# ArnR1-like winged helix-turn-helix protein: a nanobody design talk

Our target was an ArnR1-like winged helix-turn-helix domain-containing protein; the sequence shown may be one domain of it.

Target sequence: MLQLKEKLHLILKCISTDSMAKLKDMDRTLPLIEHLLFHGFIKELQDEYQEKKYEITDKGIKMLKNIEK

Starting nanobody: QVQLVESGGGSVQAGGSLRLSCAASGNISSLFAMGWFRQGPGKEREGVASILPGAGITYYTDSVKGRFTISQDNAKNTIYLQMNSLKPEDTAMYFCAGTEDFALDILNPNNFAYWGRGTQVTVSS

Computed backbone of the complex, before any changes:
Amino acid sequence: MLQLKEKLHLILKCISTDSMAKLKDMDRTLPLIEHLLFHGFIKELQDEYQEKKYEITDKGIKMLKNIEK
Amino acid sequence: QVQLVESGGGSVQAGGSLRLSCAASGNISSLFAMGWFRQGPGKEREGVASILPGAGITYYTDSVKGRFTISQDNAKNTIYLQMNSLKPEDTAMYFCAGTEDFALDILNPNNFAYWGRGTQVTVSS
Repeated sequence: MLQLKEKLHLILKCISTDSMAKLKDMDRTLPLIEHLLFHGFIKELQDEYQEKKYEITDKGIKMLKNIEK
Repeated sequence: QVQLVESGGGSVQAGGSLRLSCAASGNISSLFAMGWFRQGPGKEREGVASILPGAGITYYTDSVKGRFTISQDNAKNTIYLQMNSLKPEDTAMYFCAGTEDFALDILNPNNFAYWGRGTQVTVSS
């Protein structure tokens, strides 16, 4: 169970600070990112190069704060 | 808003197997997590296995790892618990549960809002 909290914290923190390069093992990480997208904790942005970018939502920020308390 | 109905419980000899089903009604796609919980005689309800629906990411309490498998069929709005190598210690009322809210510990029953009525599993030595 600590593994879920730690993974969620890392993903949300990396998205909120635009430091996605720190996310390793993307094959195991992508399903959780998709889950966060579906439930509105993050949203997908597209830039002019069609690269996937993410932005943390207000819902995601609230949850990140709960994790870090 | 979501109704959960368990089935598949029963009596089995130690070493046997059972498969539990939890059919959901309503808007299962709004659930952040679903799980199986159990309460044995004279014990508090405890988490057994949980899943993040759609993503298929699963979590297990240590005492069932390698023996139990949680899975989902999103087309049927159903989760399952395949229980193998059953032990008398697994005897309990098994409950299906779900939550719409983000939960850091999805094996903690206090983080779940929707509950089924339970299905009894009895394992004889």

Every structure and every binding outcome in this talk was computed, and none was measured. Residues are numbered sequentially along each chain.

## Trial 1: F32S

The first mutation, F32S, sat in the nanobody's CDR1. Computationally, the binder carrying it bound unfavorably compared with the baseline, here the starting design, so the baseline stayed. Neither version had a pose confident enough to read contacts from. Serine is small and polar where Phe32 was large and aromatic, and losing that greasy surface may have been the cost.

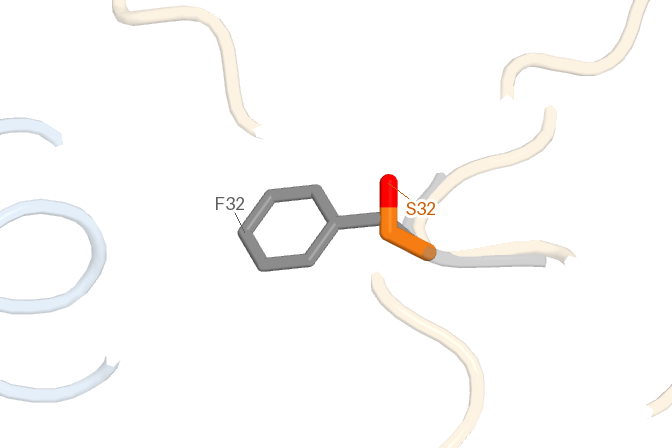
Close-up of F32S, with the old side chain gray, the new one orange and the old binder laid onto the new pose; no target residue is close enough to be drawn. Each close-up shows one of several predicted models, with close polar atoms joined by dashes; only those that persist from model to model count as bonds in the text.

## Trial 2: L31Y and F112Y

This trial paired L31Y in CDR1 with F112Y in CDR3. Against the baseline, the predicted binding outcome was a wash, and the pair was not carried forward. The baseline still had no trustworthy pose. In the new model, the backbone of the binder's Tyr31 hydrogen-bonded to the target's His39, while Tyr112 held no lasting contact. A backbone bond does not depend directly on the side chain, which may be why little changed.

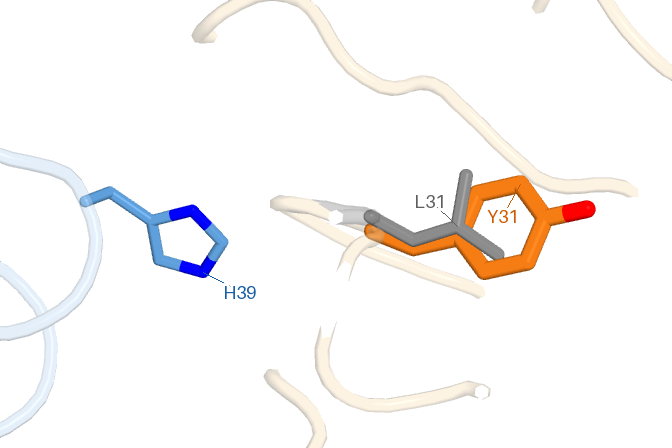
Close-up of L31Y, with the target's His39 drawn.

## Trial 3: S30R, F32I and L52E

Three mutations came together: S30R and F32I in CDR1, and L52E in CDR2. Checks passed, and the predicted affinity flag for the trio read down, so the baseline was kept. No reliable contacts were available before or after. The set added a positive charge, removed an aromatic ring and put a negative charge in place of a greasy leucine. Any of these could have hurt, and the trial cannot say which did.

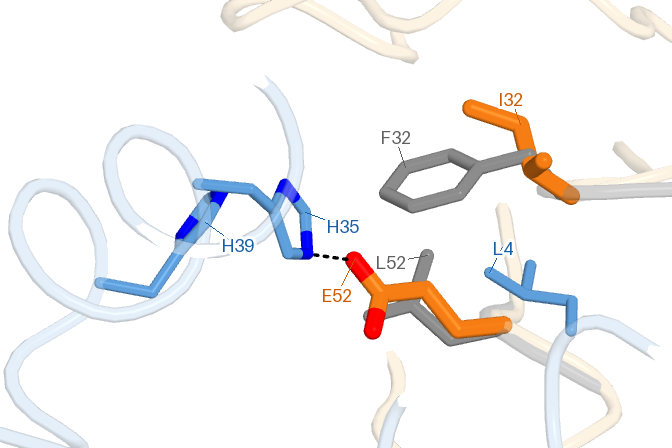
Close-up of F32I and L52E, with the old binder laid onto the new pose and the target's Leu4, His35 and His39 drawn.

## Trial 4: A55M

A55M changed one CDR2 residue. With it, the binder was predicted to bind more loosely than the baseline, which stayed in place. The modelled poses were too uncertain to show what either side chain touched. Methionine is much longer than alanine, so one tentative reading is that this spot had little room for bulk.

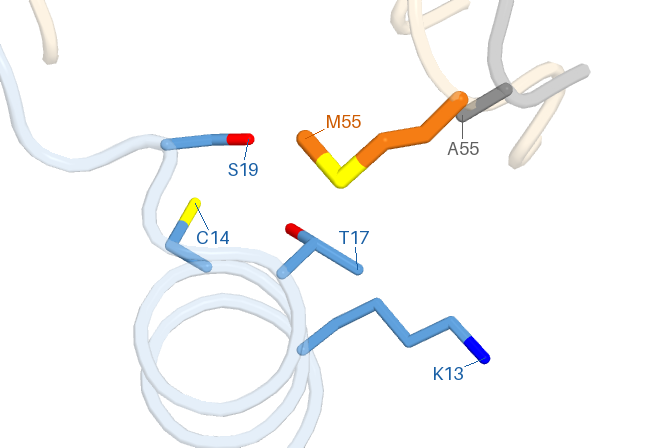
Close-up of A55M, with the old binder laid onto the new pose and the target's Lys13, Cys14, Thr17 and Ser19 drawn.

## Trial 5: P53Y and L107F

Here P53Y in CDR2 joined L107F in CDR3. Computationally, the double mutant bound unfavorably compared with the baseline, and neither mutation was kept. With no dependable pose on either side, contacts offered no explanation. Both changes brought in larger aromatic side chains, and the first also removed a rigid proline, but this trial could not separate them.

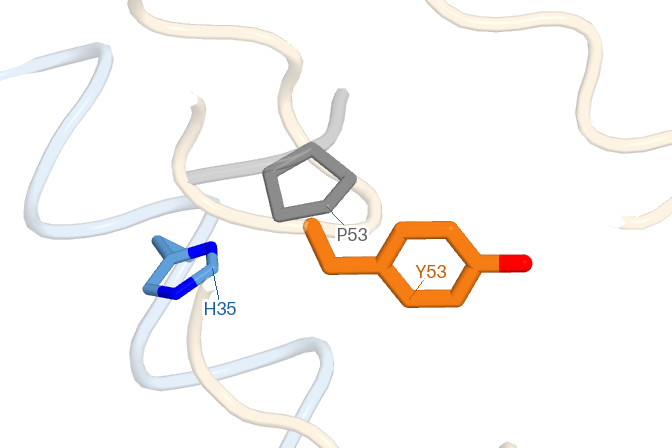
Close-up of P53Y, with the target's His35 drawn.

## Trial 6: L52I and F102L

L52I in CDR2 was combined with F102L in CDR3. Measured against the baseline, the predicted outcome was a loss, and the baseline stood. Contacts could not be read with confidence in either model. L52I kept the side chain greasy and changed only its shape, whereas F102L gave up an aromatic ring. The ring may have mattered more, but the pair leaves that open.

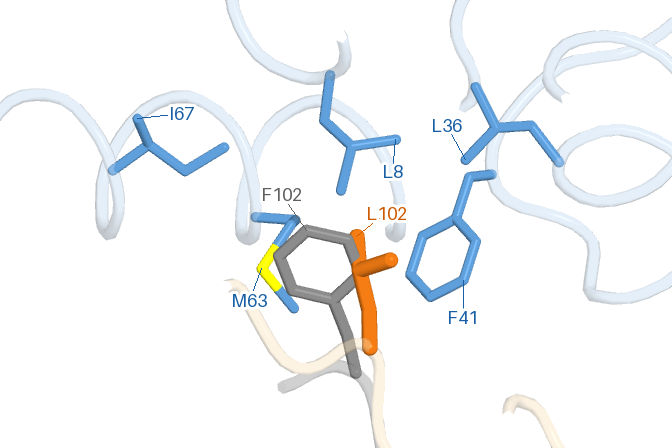
Close-up of F102L, with the target's Leu8, Leu36, Phe41, Met63 and Ile67 drawn.

## Trial 7: P53Y

This trial made P53Y by itself, in CDR2. Checks passed; predicted affinity flag: down. The baseline was unchanged. The poses remained too uncertain for a contact comparison, but the trial showed that P53Y was unfavorable in the predictions even without L107F. The loss of proline's rigidity, the added bulk, or both could be responsible.

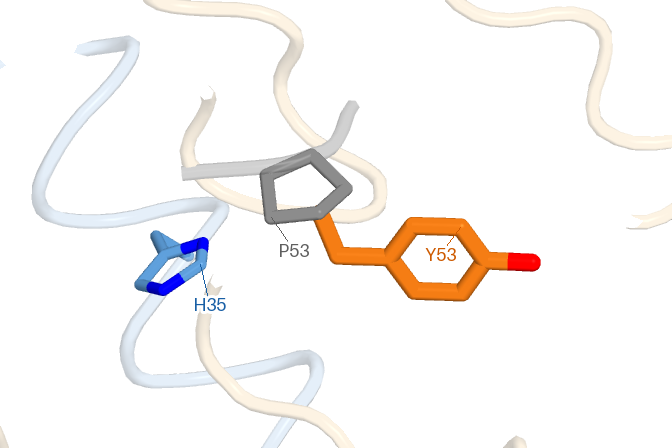
Close-up of P53Y made alone, with the target's His35 drawn.

## Trial 8: P53T

P53T put a smaller, polar side chain at the same CDR2 position. The resulting binder was expected to bind more loosely than the baseline, so Pro53 stayed. Again, no contacts could be trusted. Threonine and tyrosine differ greatly in size, yet both did worse in the predictions. What they shared was the loss of proline's stiff ring, which is a plausible reason, though not a demonstrated one.

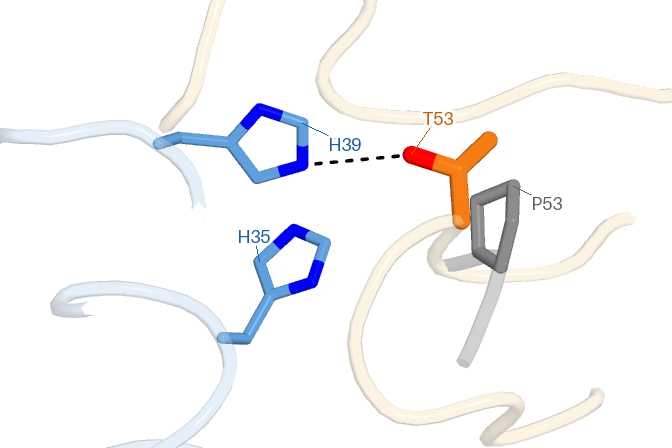
Close-up of P53T, with the target's His35 and His39 drawn.

## Trial 9: L31R

L31R returned to CDR1. Computationally, this binder bound unfavorably compared with the baseline, and Leu31 was retained. Neither model gave a firm view of the residue's surroundings. Arginine replaces a greasy side chain with a long, positively charged one. Since uncharged Tyr31 had come out level, in company with F112Y, the charge is a reasonable suspect.

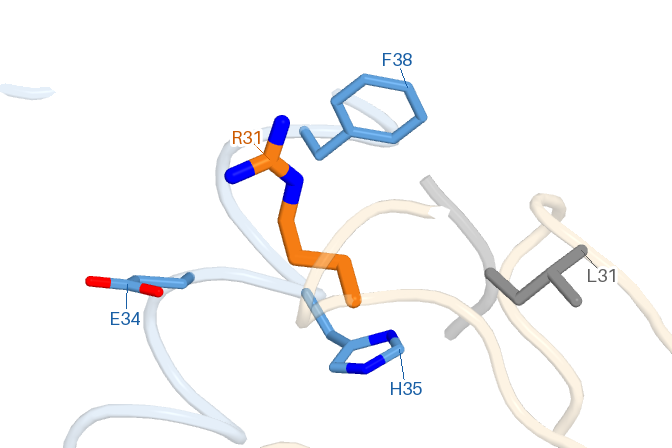
Close-up of L31R, with the old binder laid onto the new pose and the target's Glu34, His35 and Phe38 drawn.

## Trial 10: L52N

L52N was a single CDR2 mutation. The predicted outcome, with the baseline as the point of comparison, was a loss, and the mutation was dropped. The contacts were still unresolved. Asparagine is close to leucine in size but polar, so the likely cost was greasy character rather than volume.

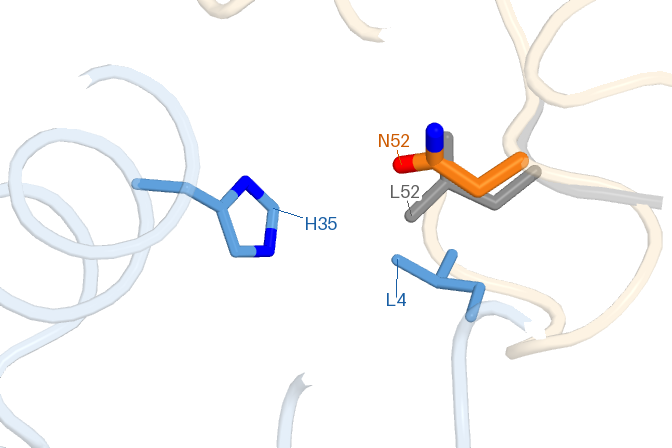
Close-up of L52N, with the old binder laid onto the new pose and the target's Leu4 and His35 drawn.

## Trial 11: A55K, F102V and I106D

This trio placed A55K in CDR2, and F102V and I106D in CDR3. Checks passed, and the predicted affinity flag was down; the baseline held. No confident contacts existed to compare. Two charges came in and an aromatic ring went out. Each is a possible cause, and none can be singled out.

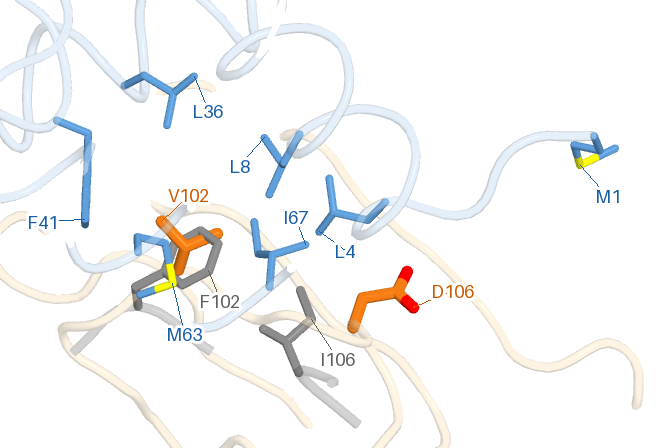
Close-up of F102V and I106D, with the target's Met1, Leu4, Leu8, Leu36, Phe41, Met63 and Ile67 drawn.

## Trial 12: S29Y and I106Y

S29Y in CDR1 came with I106Y in CDR3. Together they were predicted to make the binder looser than the baseline, which remained. With both poses unreliable, the contacts do not explain the result. Both positions received a bulky aromatic side chain, and either could have been the poor fit.

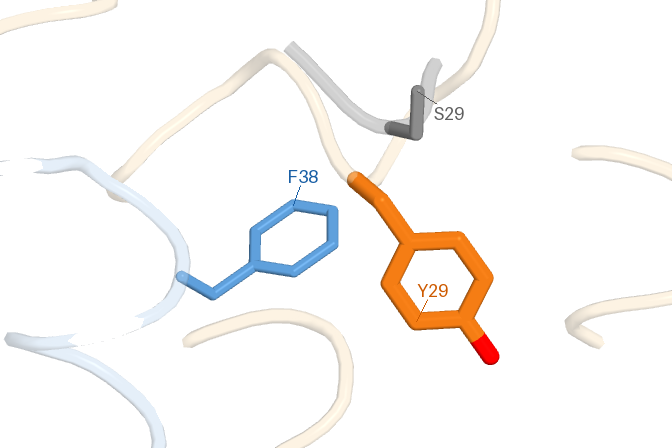
Close-up of S29Y, with the target's Phe38 drawn.

## Trial 13: G54V

G54V was a single CDR2 mutation. Computationally, its binder bound far more favorably than the baseline, and it became the new baseline. A confident pose also appeared, with the binder's Val54 against the target's His35 and Phe38. Glycine has no side chain to offer there. Valine supplies a compact, greasy one, which probably suits the aromatic Phe38.

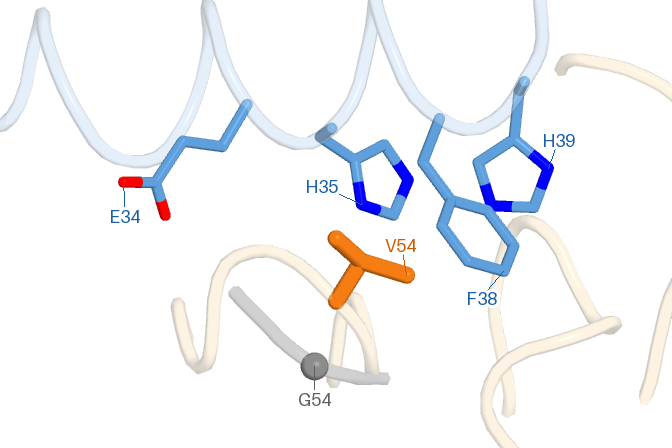
Close-up of G54V, with the target's Glu34, His35, Phe38 and His39 drawn.

## Trial 14: L52D, Y59F and L104V

Three mutations were made on the G54V design: L52D and Y59F in CDR2, and L104V in CDR3. Against that baseline, the predicted outcome was a large loss, and all three were discarded. Before, the binder's Leu52 had touched the target's Leu4 and His35, Tyr59 had touched Leu4, and Leu104 had lain against Lys5 and Ile67. Afterward, the confident pose was gone. A negative charge facing greasy Leu4 is a likely contributor, but the blame cannot be divided.

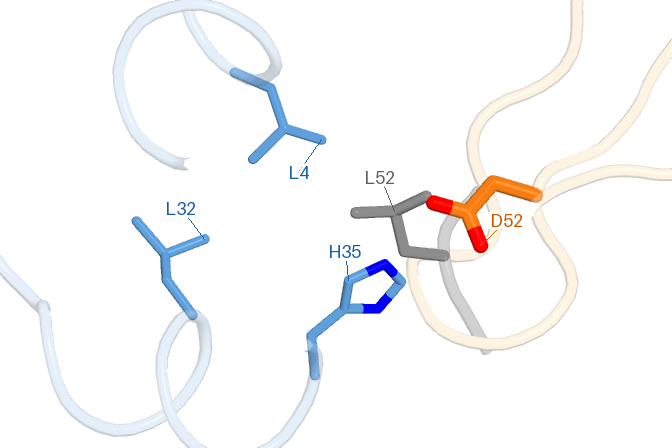
Close-up of L52D, with the target's Leu4, Leu32 and His35 drawn.

## Trial 15: T58A and A103P

T58A in CDR2 joined A103P in CDR3. Checks passed; predicted affinity flag: up. Both were carried forward. Yet position 58 made no lasting contact before or after, and Ala103's slight touch on the target's Leu4 disappeared with proline. Nearby, the binder's Phe102 gained Lys5 and lost Phe41. These contacts do not explain the gain, and neither mutation can claim it.

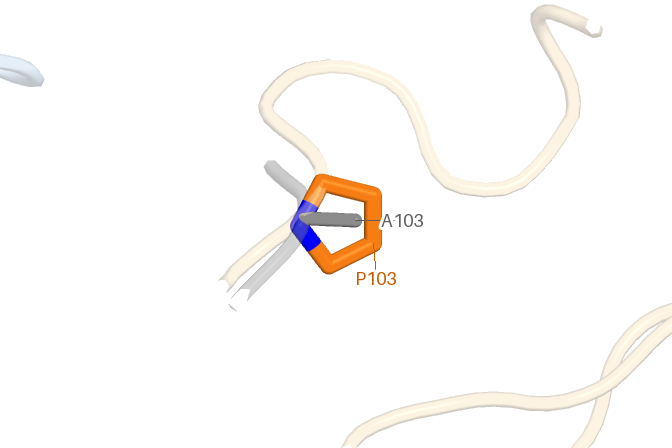
Close-up of A103P; no target residue is close enough to be drawn.

## Trial 16: S29D, L31Q and F32W

All three mutations lay in CDR1: S29D, L31Q and F32W. The binder was predicted to bind tighter than the baseline, and the trio was kept. Asp29 stayed against the target's Phe38, as Ser29 had. At position 31, the backbone hydrogen bond to His39 gave way to a faint contact. Trp32 kept Phe32's neighbors, Leu8, His35, His39 and Phe41, along with its backbone hydrogen bond to His35, and added Met63. Tryptophan's larger aromatic surface may have helped, though the three were never separated.

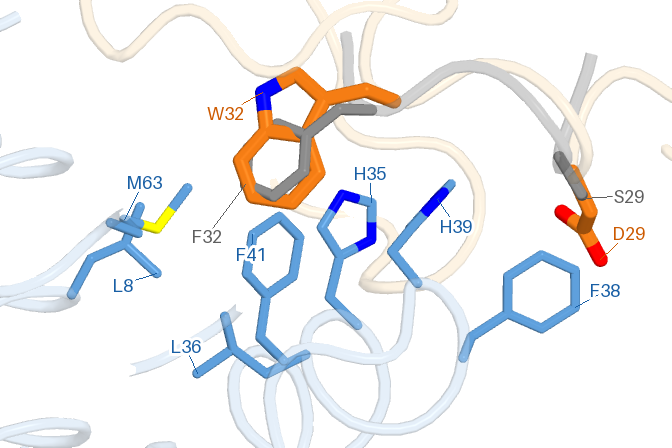
Close-up of F32W and S29D, with the target's Leu8, His35, Leu36, Phe38, His39, Phe41 and Met63 drawn.

## The design after the last trial

The overall best was the design from trial 16, carrying S29D, L31Q, F32W, G54V, T58A and A103P. It was predicted to bind far better than the start, with a confident modelled interface.

Final nanobody: QVQLVESGGGSVQAGGSLRLSCAASGNIDSQWAMGWFRQGPGKEREGVASILPVAGIAYYTDSVKGRFTISQDNAKNTIYLQMNSLKPEDTAMYFCAGTEDFPLDILNPNNFAYWGRGTQVTVSS

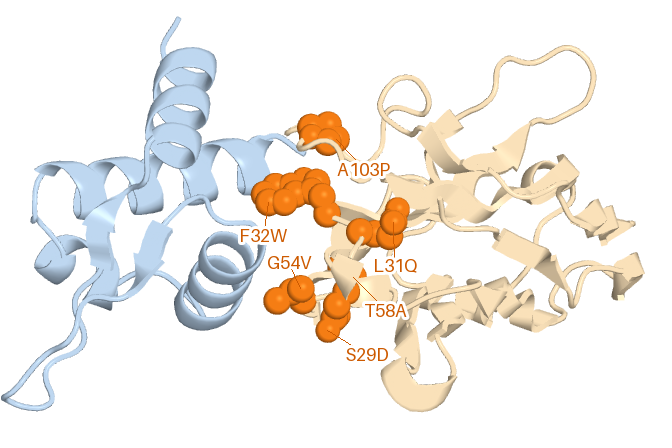
The whole final complex, with the target pale blue, the binder pale orange, and the side chains that differ from the start as orange spheres.

## What this target wants from a binder

The predictions favor a mostly greasy binding surface set against the target's helices, around Leu4, Leu8, His35, Phe38 and His39, with Met1 and Phe41 contributing from loops.

Position 54 has the clearest lesson: compact, greasy valine did far better than glycine on its own. Position 32 favors a large aromatic. Serine lost alone and isoleucine lost in company, while tryptophan gained, also in company. Position 52 favors leucine, which meets Leu4 and His35. Asparagine lost alone, and the acidic and isoleucine versions lost within combinations.

Keep Pro53, since tyrosine and threonine each lost alone. Keep Ala55 small: methionine lost alone, and lysine lost in a group. In the final model, Ala55 sits against Pro31 and His35 and also makes a backbone hydrogen bond to His35. At position 31, avoid arginine; uncharged tyrosine and glutamine were tolerated in combinations.

In CDR3, Phe102, Leu104 and Ile106 all touch the target in the final model. Their replacements lost only in mixed sets, so keeping them is sensible but less certain. The gain that came with T58A and A103P remains unexplained.